User: A phenylalanine on one of the target's helices sits in the middle of this site, between charged residues and leucines. The target is a DUF4369 domain-containing protein from Bacteroides, possibly just one domain of it, and the binder is a 68-residue minibinder.

Target: MKEKFFSLFVFAFFAQLLLGQEKFTIRGEFPDNSLDGKYVLLIDKSYLLEEREGQKQAYDNSIKIKVIGKEFFYEGTVTRKPFFAQISYDAPPFHKGTDINLFVEPGNIYIRMVDWDTDANVSGTSINEDYNTYILERKAQWSAVYWNRDRRKMAEDSTKTENSKLLDTSLTEQRSEGRFTFLEKYAKYPNVIRVMLARDLRTKYPIREPELSQYLRIIDLMPQADRDAFLSWWDYIMKEREFKKKSRMILDSLIGDPPRFIETIPSSSSSTTIKNE

Starting binder: MKSFMEKLRERFDALQKQGAEFEEIIERYAAGGSGSSSVTAEELMAARKEFSDALDELDEFIDRQLNF

Predicted starting complex, target first:
């Protein structure tokens, strides 16, 4: 009797440990007190190919976190694999782009925003550190290309212009390599990369080699259900893009020759059509 | 509740049907108005705008689902 009850209690204790009762914290700091007393939303953004109501459910199930001074804090329990999320807020005074990207995983997550015009620094846990490094490098590479292009406009030396263009190509390749490194590392965690991958497949269409092989490899590393979903998504994009291309050609064919108001000025010959009297 | 992909397929099917209807309107306009099915230039340009807007609406729907 006593051993049976003790064994059941020990089993229940170990079952709780096996269910992943790990904790996470989020501690955030805004640039100033402008949001004091307001709420930010922690929103699960890992879902893709959701029902019409899917995004509404994400917002309805969001966690409201009160801002005290310039800071906010949340402690939760992680009961699933790591996933992509966002902190949503209203930036002062009437700023656009009010989301901070992060990944919910066990440990202490720190969000620091130096000013309202720059990306937040998200650190403290493995996926967030990797993502933060990737984002900072991407931003630096983009900025270098932007300023190199501006300097080329003022340059008179064609040799310096050619070298600057070669540098831009190298920086663009490094940015692409950084993104593929992140996507590939976390492909076995589809809730981490699902949104990034789905956006890439749509925005980069048509995808050519060598990127085509890289995206196919990433998809092949994913669990079967997610792989099937992405192949379905890619097939849709291909069909929709081809249809739109054809449709736009048809629509554009009607712009250059108004149906009844402007006679075409012939270059060297008169027109004879069945509609002329 | 319909899945996101089901919504996309339904919208795409509707858009393809609308495209076919627009092509029919072009053909009727080009034919020069034989009978009661004739199409005016104003009707052609209105149909053009409607189809163009429908193409944009699908892109906006997808963007809302992928942007956060």
């Amino acid at each position: 009797m006593k051993e049976k009850f003790f064994s059941l209690f020990v089993f229940a204790f170990f079952a709780q440990l096996l269910l992943g009762q790990e904790k996470f914290t989020i501690r955030g700091e805004f640039p100033d007190n402008s949001l004091d007393g307001k709420y930010v939303l922690l929103i699960d953004k890992s879902y893709l190919l959701e029902e019409r109501e899917g995004q509404k459910q994400a917002y309805d199930n969001s966690i409201k976190i009160k801002v005290i001074g310039k800071e906010f804090f949340y402690e939760g329990t992680v009961t699933r694999k790591p996933f992509f999320a966002q902190i949503s807020y209203d930036a002062p005074p009437f700023h656009k782009g009010t989301d901070i990207n992060l990944f919910v995983e066990p440990g202490n997550i720190y969000i620091r925003m130096v000013d309202w015009d720059t990306d937040a620094n998200v650190s403290g846990t493995s996926i967030n550190e990797d993502y933060n490094t990737y984002i900072l490098e991407r931003k630096a590479q983009w900025s270098a290309v932007y300023w190199n292009r501006d300097r080329r406009k003022m340059a008179e030396d064609s040799t310096k212009t050619e070298n600057s263009k070669l540098l831009d190509t190298s920086l663009t390749e490094q940015r692409s390599e950084g993104r593929f490194t992140f996507l590939e590392k976390y492909a076995k965690y589809p809730n981490v990369i699902r949104v990034m991958l789905a956006r890439d497949l749509r925005t980069k269409y048509p995808i050519r080699e060598p990127e085509l092989s890289q995206y196919l490899r990433i998809i092949d590393l994913m669990p079967q259900a997610d792989r099937d979903a992405f192949l379905s998504w890619w097939d849709y994009i291909m069909k929709e893009r081809e249809f739109k291309k054809k449709s736009r050609m048809i629509l554009d064919s009607l712009i250059g020759d108004p149906p009844r108001f402007i006679e075409t000025i012939p270059s060297s010959s008169s027109s004879t059509t069945i509609k002329n009297e | 509740m319909k899945s996101f992909m089901e919504k996309l397929r339904e919208r795409f099917d509707a858009l393809q049907k609308q495209g076919a209807e627009f092509e029919e309107i072009i053909e009727r306009y080009a034919a020069g108005g034989s009978g009661s099915s004739s199409v005016t230039a104003e009707e052609l340009m209105a149909a053009r705008k409607e189809f163009s807007d429908a193409l944009d609406e699908l892109d906006e729907f997808i963007d809302r689902q992928l942007n956060f």

How does the binder meet that phenylalanine?

Expert: It is the target's F243, and the binder lays two helices over it, touching it with F12, L15, Q16, F51 and L55. None of these binders has been made or tested, so every structure and binding effect here is a prediction. Each mutant is compared with the incumbent, the best design so far. Mutations are always in the binder, and the residues they touch are the target's.

User: In the first helix, F12 lies against Y236, K239, E240 and F243, and E23 against I250. Is F12V with E23R likely to strengthen binding?

Expert: No, it probably weakens it greatly, and the starting design stays. The mutant has no reliable placement on the target. Valine is probably too small to cover what the ring covers, though the charge reversal could also contribute.

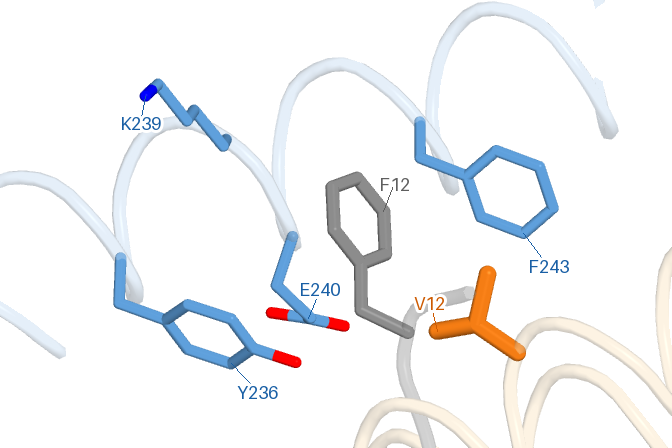
F12V beside the target's Y236, K239, E240 and F243, with the old side chain gray, the new one orange and target residues blue. Only one of the repeated predictions is pictured each time, with dashes for its possible hydrogen bonds; the text counts only contacts that most of the models share.

User: At the C-terminal end, E60 has no steady partner, I62 touches R202 and F68 touches V195. Do E60A, I62V and F68Y weaken or strengthen the grip?

Expert: They are predicted to strengthen it, and this mutant becomes the incumbent. The binder shifts: Y68 rests on K56, V62 grazes R52, and A60 stays out of contact. The binder's F4 gains packing on R52 and a backbone hydrogen bond to E53, while its S52 loses a hydrogen bond to R248. The new seating may explain the gain, but no single mutation can be credited.

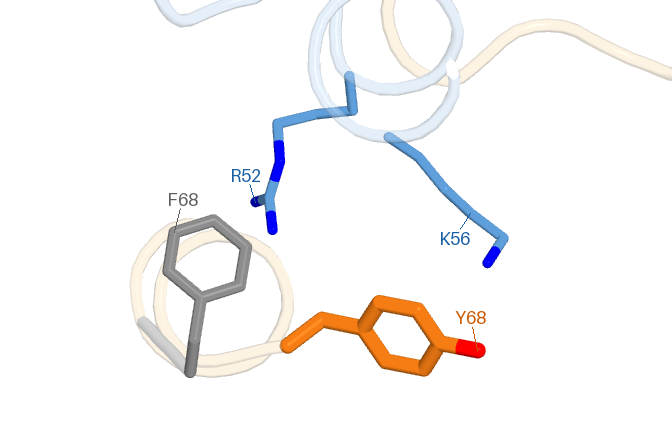
F68Y with the target's R52 and K56, the old binder laid onto the new pose.

User: In the second helix, S52 now touches L251, and L58 only brushes Y236, E240 and K244. Before I order S52A with L58F, does the pair hurt binding?

Expert: No, it is predicted to help, and the incumbent now carries both. A52 keeps the L251 contact, F58 packs against E240 and K244, and the binder's A41 reaches P259. The larger ring plausibly fills space along the carbon stems of those charged side chains, while alanine suits a helix and a leucine neighbor. Either could supply the gain.

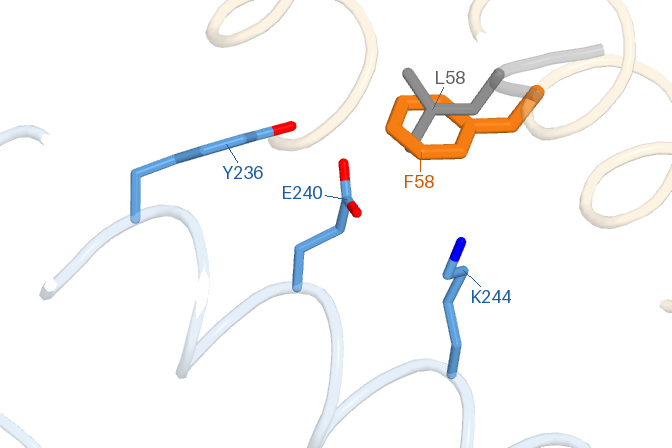
L58F with the target's Y236, E240 and K244.

User: R9 hydrogen-bonds to S232 and lies on Y236, D13 has no steady partner, and Y68 now rests on L49. Should I expect R9K, D13E and Y68F to boost binding?

Expert: No, expect a steep decline. Neither K9 nor E13 holds a contact, and F68 moves to the target's Y59. Losing R9's interactions and relocating the tail may both cost something, conservative as the mutations look.

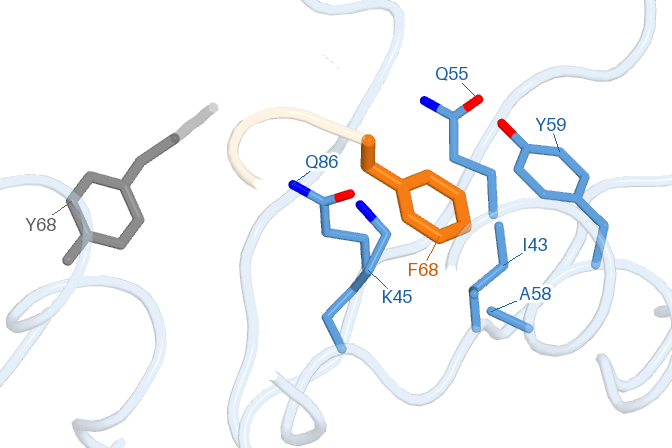
Y68F near the target's Q55, A58 and Y59, the old binder laid onto the new pose.

User: L8 sits on Y236, E23 touches I250 and forms a salt bridge with K246, and Q65 makes a backbone hydrogen bond with R52. How is binding affected by L8I, E23A and Q65N?

Expert: Negatively, in the prediction, so the incumbent stays. I8 still meets Y236 and N65 hydrogen-bonds to R52, but A23 reaches nothing. The missing salt bridge is a plausible cause, although it isn't isolated.

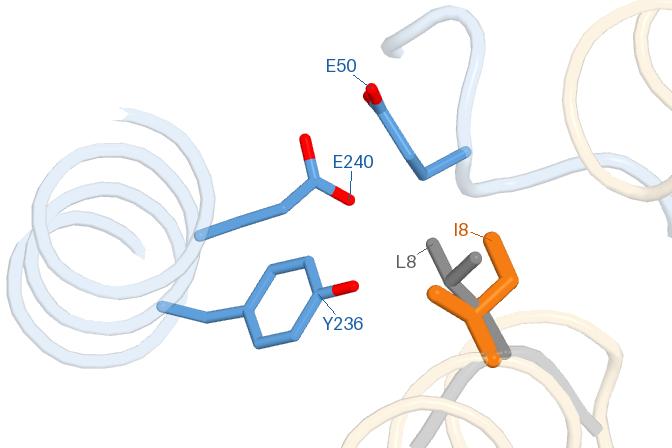
L8I with the target's E50, Y236 and E240.

User: L8 and F12 share Y236, while L44, in the second helix, touches L254 and P259. Are L8H, F12L and L44F likely to strengthen binding?

Expert: No, they probably weaken it considerably. H8 hydrogen-bonds to Y236 and E240, and F44 adds I262. However, L12 misses K239, and the binder loses F4's hold on R52 and E53 and R9's bond to S232. The new contacts apparently fail to compensate.

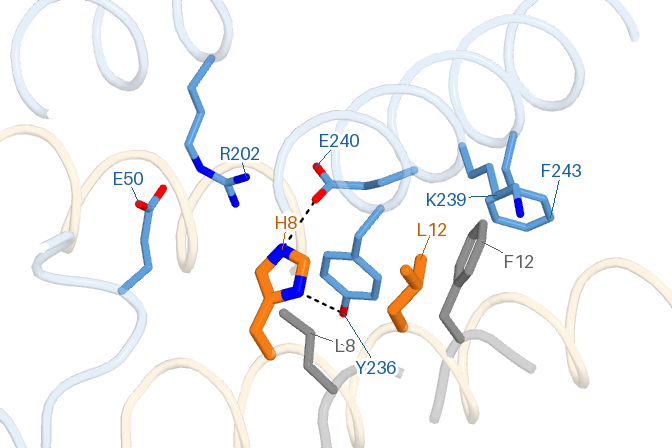
F12L and L8H near the target's Y236, K239, E240 and F243.

User: S3, in the N-terminal loop, grazes E53, and I26, in the first helix, leans on F261. Do S3N and I26Y weaken or strengthen the grip?

Expert: The modelled grip is much weaker. The binder shifts, with Y26 on L254 and N3 skimming E50. Its M1 finds new partners, but F4 leaves R52 and E53. Tyrosine may be too bulky for isoleucine's place, though either mutation could drive the movement.

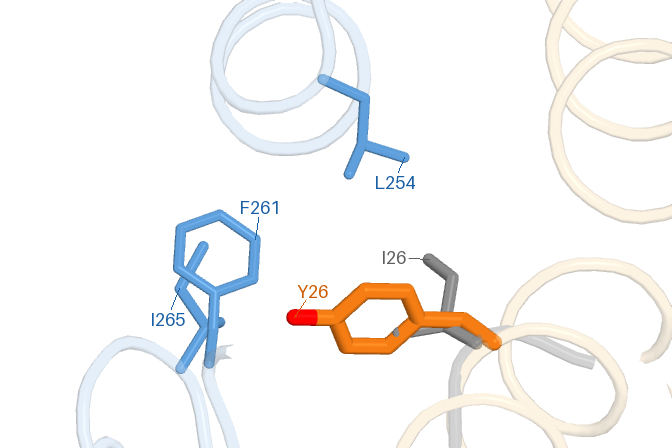
I26Y with the target's L254, F261 and I265, the old binder laid onto the new pose.

User: Q16 touches F243, and L44 lies against L254 and P259. Before I order Q16G with L44Y, does that hurt binding?

Expert: Yes, predicted binding suffers badly, and no dependable complex emerges. Glycine removes a side chain from F243 and tends to loosen helices, while tyrosine may crowd the space leucine occupies.

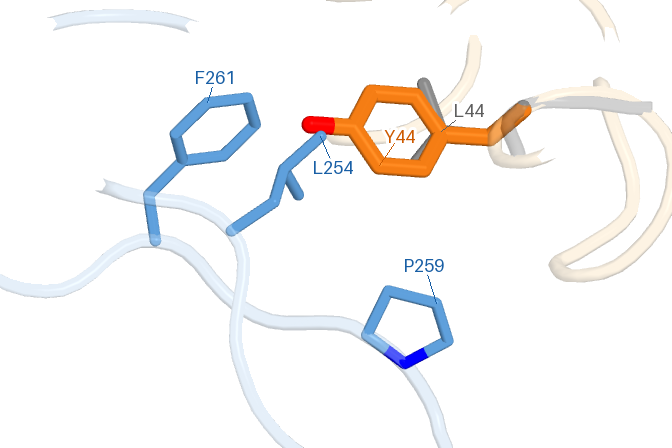
L44Y with the target's L254, P259 and F261, the mutant laid onto the incumbent's pose.

User: Along the first helix, L15 meets F243, F22 meets L251 and I26 meets F261. Should I expect a boost from L15Y, F22W and I26E?

Expert: No, expect a large drop, with the binder's position left uncertain. Larger rings and a new charge all land on hydrophobic partners, so crowding and the cost of burying glutamate are both possible causes.

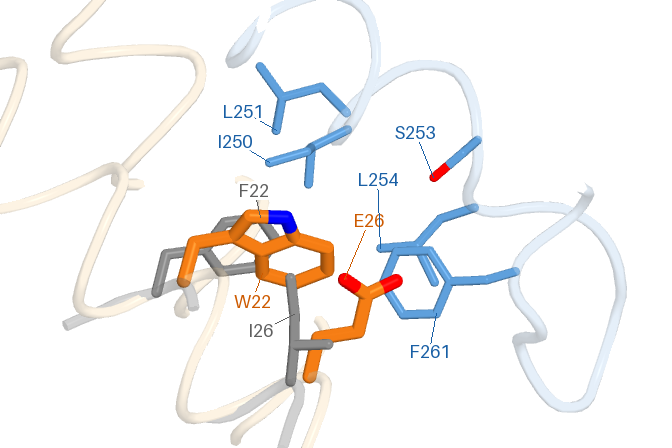
I26E and F22W near the target's L251, L254 and F261, the mutant laid onto the incumbent's pose.

User: Beside the lightly engaged S3, F4 packs against E50 and R52 and makes a backbone hydrogen bond with E53. What do S3Y and F4Q do to binding?

Expert: Predicted binding falls sharply. Q4 has no lasting contact, and Y3 only skims E51 and E53. The phenylalanine ring probably anchors this end against the target's long side chains, and a tyrosine next door doesn't appear to replace it.

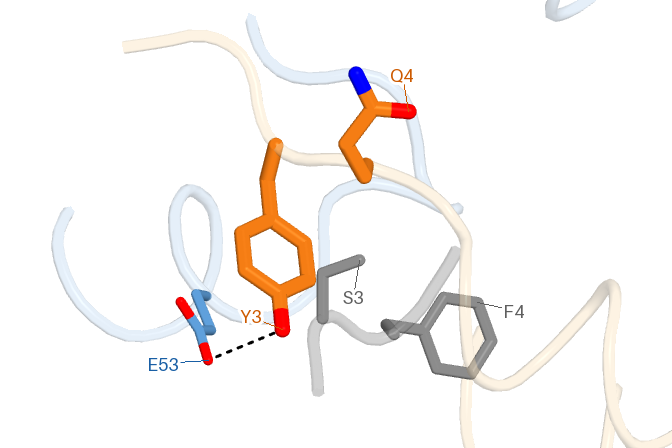
F4Q and S3Y with the target's E53, the old binder laid onto the new pose.

User: F12 and L15 both touch F243, and L44 touches L254 and P259. Are F12W, L15K and L44F likely to strengthen binding?

Expert: No, they probably make it far weaker, and the mutant cannot be placed with confidence. Lysine brings a charge to F243, and both new rings need extra room. Any of these could disrupt the fit.

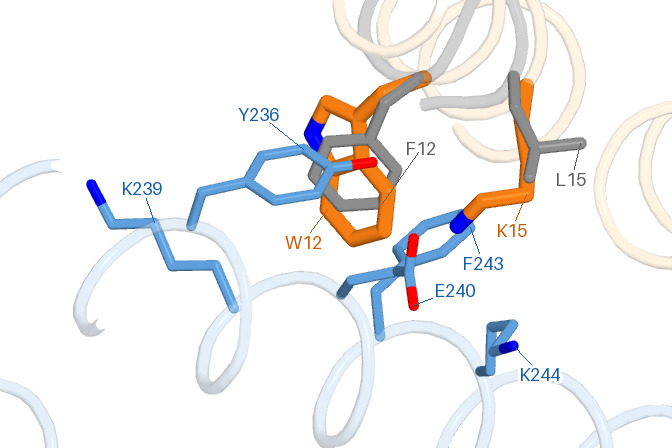
F12W and L15K near the target's Y236, E240 and F243, the mutant laid onto the incumbent's pose.

User: G19, within the first helix, just brushes F243, and the terminal Y68 rests on L49. Do G19P and Y68A weaken or strengthen the grip?

Expert: They are expected to weaken it severely, leaving no convincing pose. Proline lacks the backbone NH a helix needs and may distort this one, while alanine removes the tail's ring.

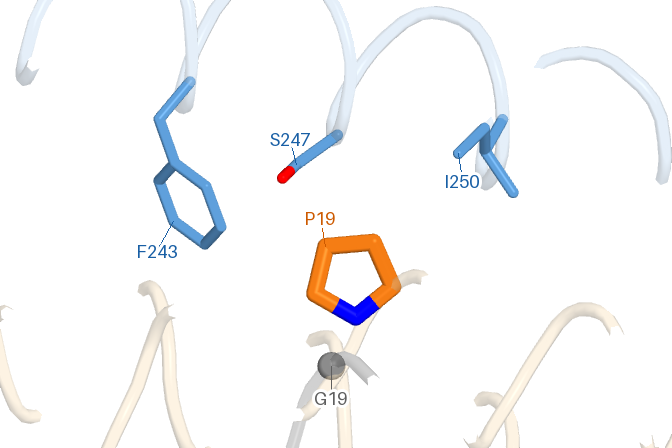
G19P with the target's F243, S247 and I250.

User: In the second helix, R48 packs along L251 and L254 and hydrogen-bonds to L251's backbone. D59 forms salt bridges with K244 and R248. Before I order R48M with D59E, does that hurt binding?

Expert: Yes, heavily, according to the prediction, which finds no trustworthy arrangement. Methionine cannot donate arginine's hydrogen bond, and glutamate keeps the charge but changes its reach. Either difference could matter.

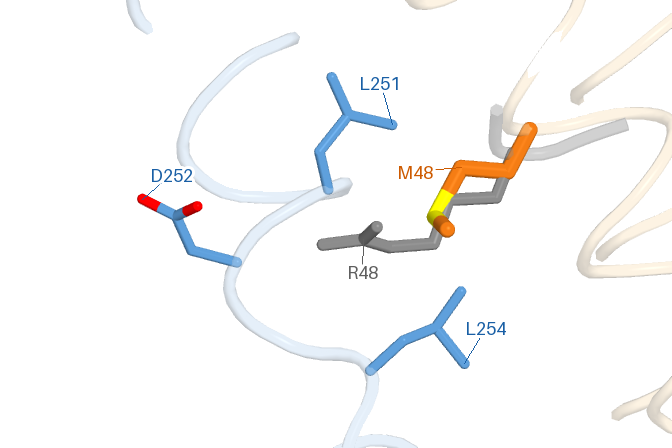
R48M with the target's L251, D252 and L254, the mutant laid onto the incumbent's pose.

User: L8 touches Y236, and F12 spans from Y236 to F243. Should I expect L8F with F12V to boost binding?

Expert: No, expect a major decline, with no well-defined binding position. A ring one turn earlier doesn't appear to make up for the one removed. Valine, leucine and tryptophan at position 12 all occur in much poorer mutants, suggesting a particular fit for phenylalanine, though none comes alone.

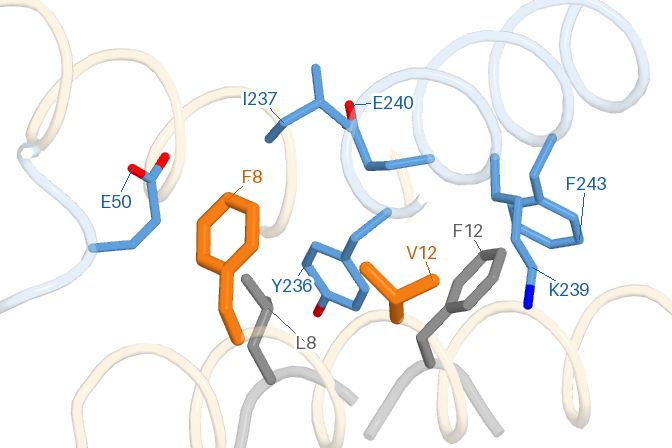
F12V and L8F near the target's Y236, K239, E240 and F243.

User: L8 and R9 lie on Y236, R9 bonds to S232, and E23 pairs with K246 beside I250. How does binding respond to L8Y, R9K and E23L?

Expert: Very negatively, as modelled. Y8 adds packing on W233 and E240 and a hydrogen bond to E240, and K9 keeps arginine's partners. But L23 loses its contacts, and the binder shifts, moving F4 from E50, R52 and E53 onto W233. The displacement and the lost salt bridge are likelier causes than the lysine.

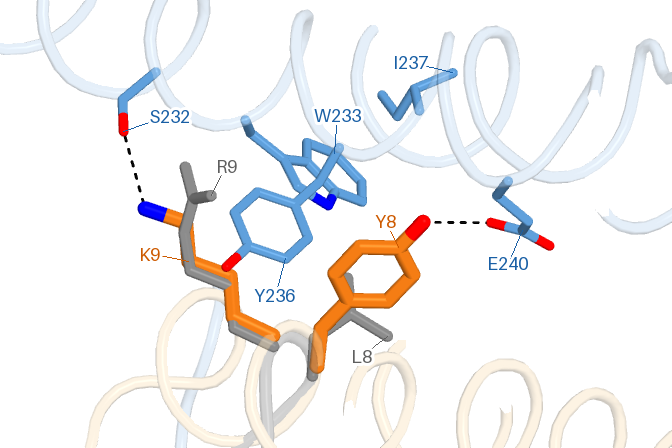
L8Y and R9K near the target's S232, W233, Y236 and E240, the old binder laid onto the new pose.

User: A41 touches P259, F58 lies on E240 and K244, and Y68 on L49. Are A41L, F58V and Y68A likely to strengthen binding?

Expert: No, they probably weaken it substantially. L41 meets P258 instead, V58 scarcely reaches K244, and A68 has no steady partner. The binder's D59 also loses its bridge to R248. Removing both rings plausibly leaves the second helix and tail poorly supported.

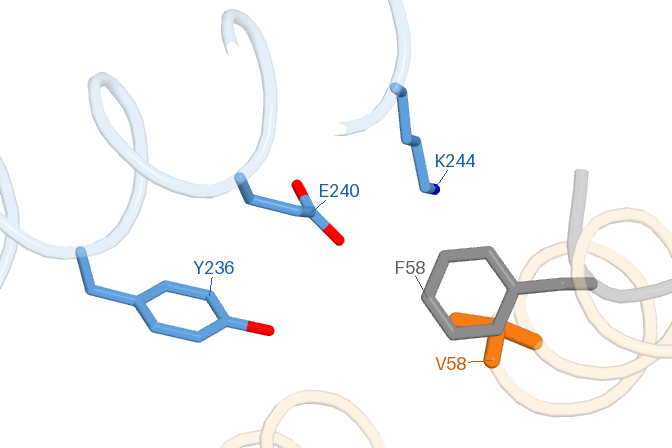
F58V with the target's Y236, E240 and K244.

User: Which design comes out best?

Expert: The incumbent carrying S52A, L58F, E60A, I62V and F68Y. Its predicted binding is far better than the starting design's, and its interface is modelled with confidence.

Final binder: MKSFMEKLRERFDALQKQGAEFEEIIERYAAGGSGSSSVTAEELMAARKEFADALDEFDAFVDRQLNY

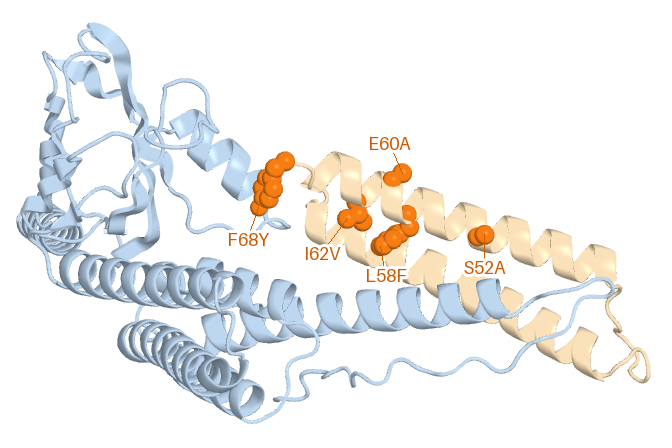
The whole final complex, target pale blue and binder pale orange, with side chains that differ from the start as orange spheres.

User: What does this target want from a binder?

Expert: The predictions favor a largely hydrophobic face with polar partners alongside. The binder's F12, L15 and F51 surround the target's F243, with L8 on Y236 and the F58 ring along E240 and K244. Further along, F22, I26, L44 and a small A52 cover L251, L254, P259 and F261. The rings of F4 and Y68 hold the target's stretch from L49 to E53.

They also favor acidic binder residues facing the target's positive charges: E23 for K246, D56 for R248, and D59 for K244 and R248. The binder's R9 and R48 combine packing with hydrogen bonds, to S232 and the L251 backbone respectively.

They disfavor shrinking the rings, enlarging side chains at 8, 12, 26 or 44, putting charges at 15 or 26, and adding proline or glycine within the first helix. Because every mutant combines mutations, these preferences for individual positions remain inferences.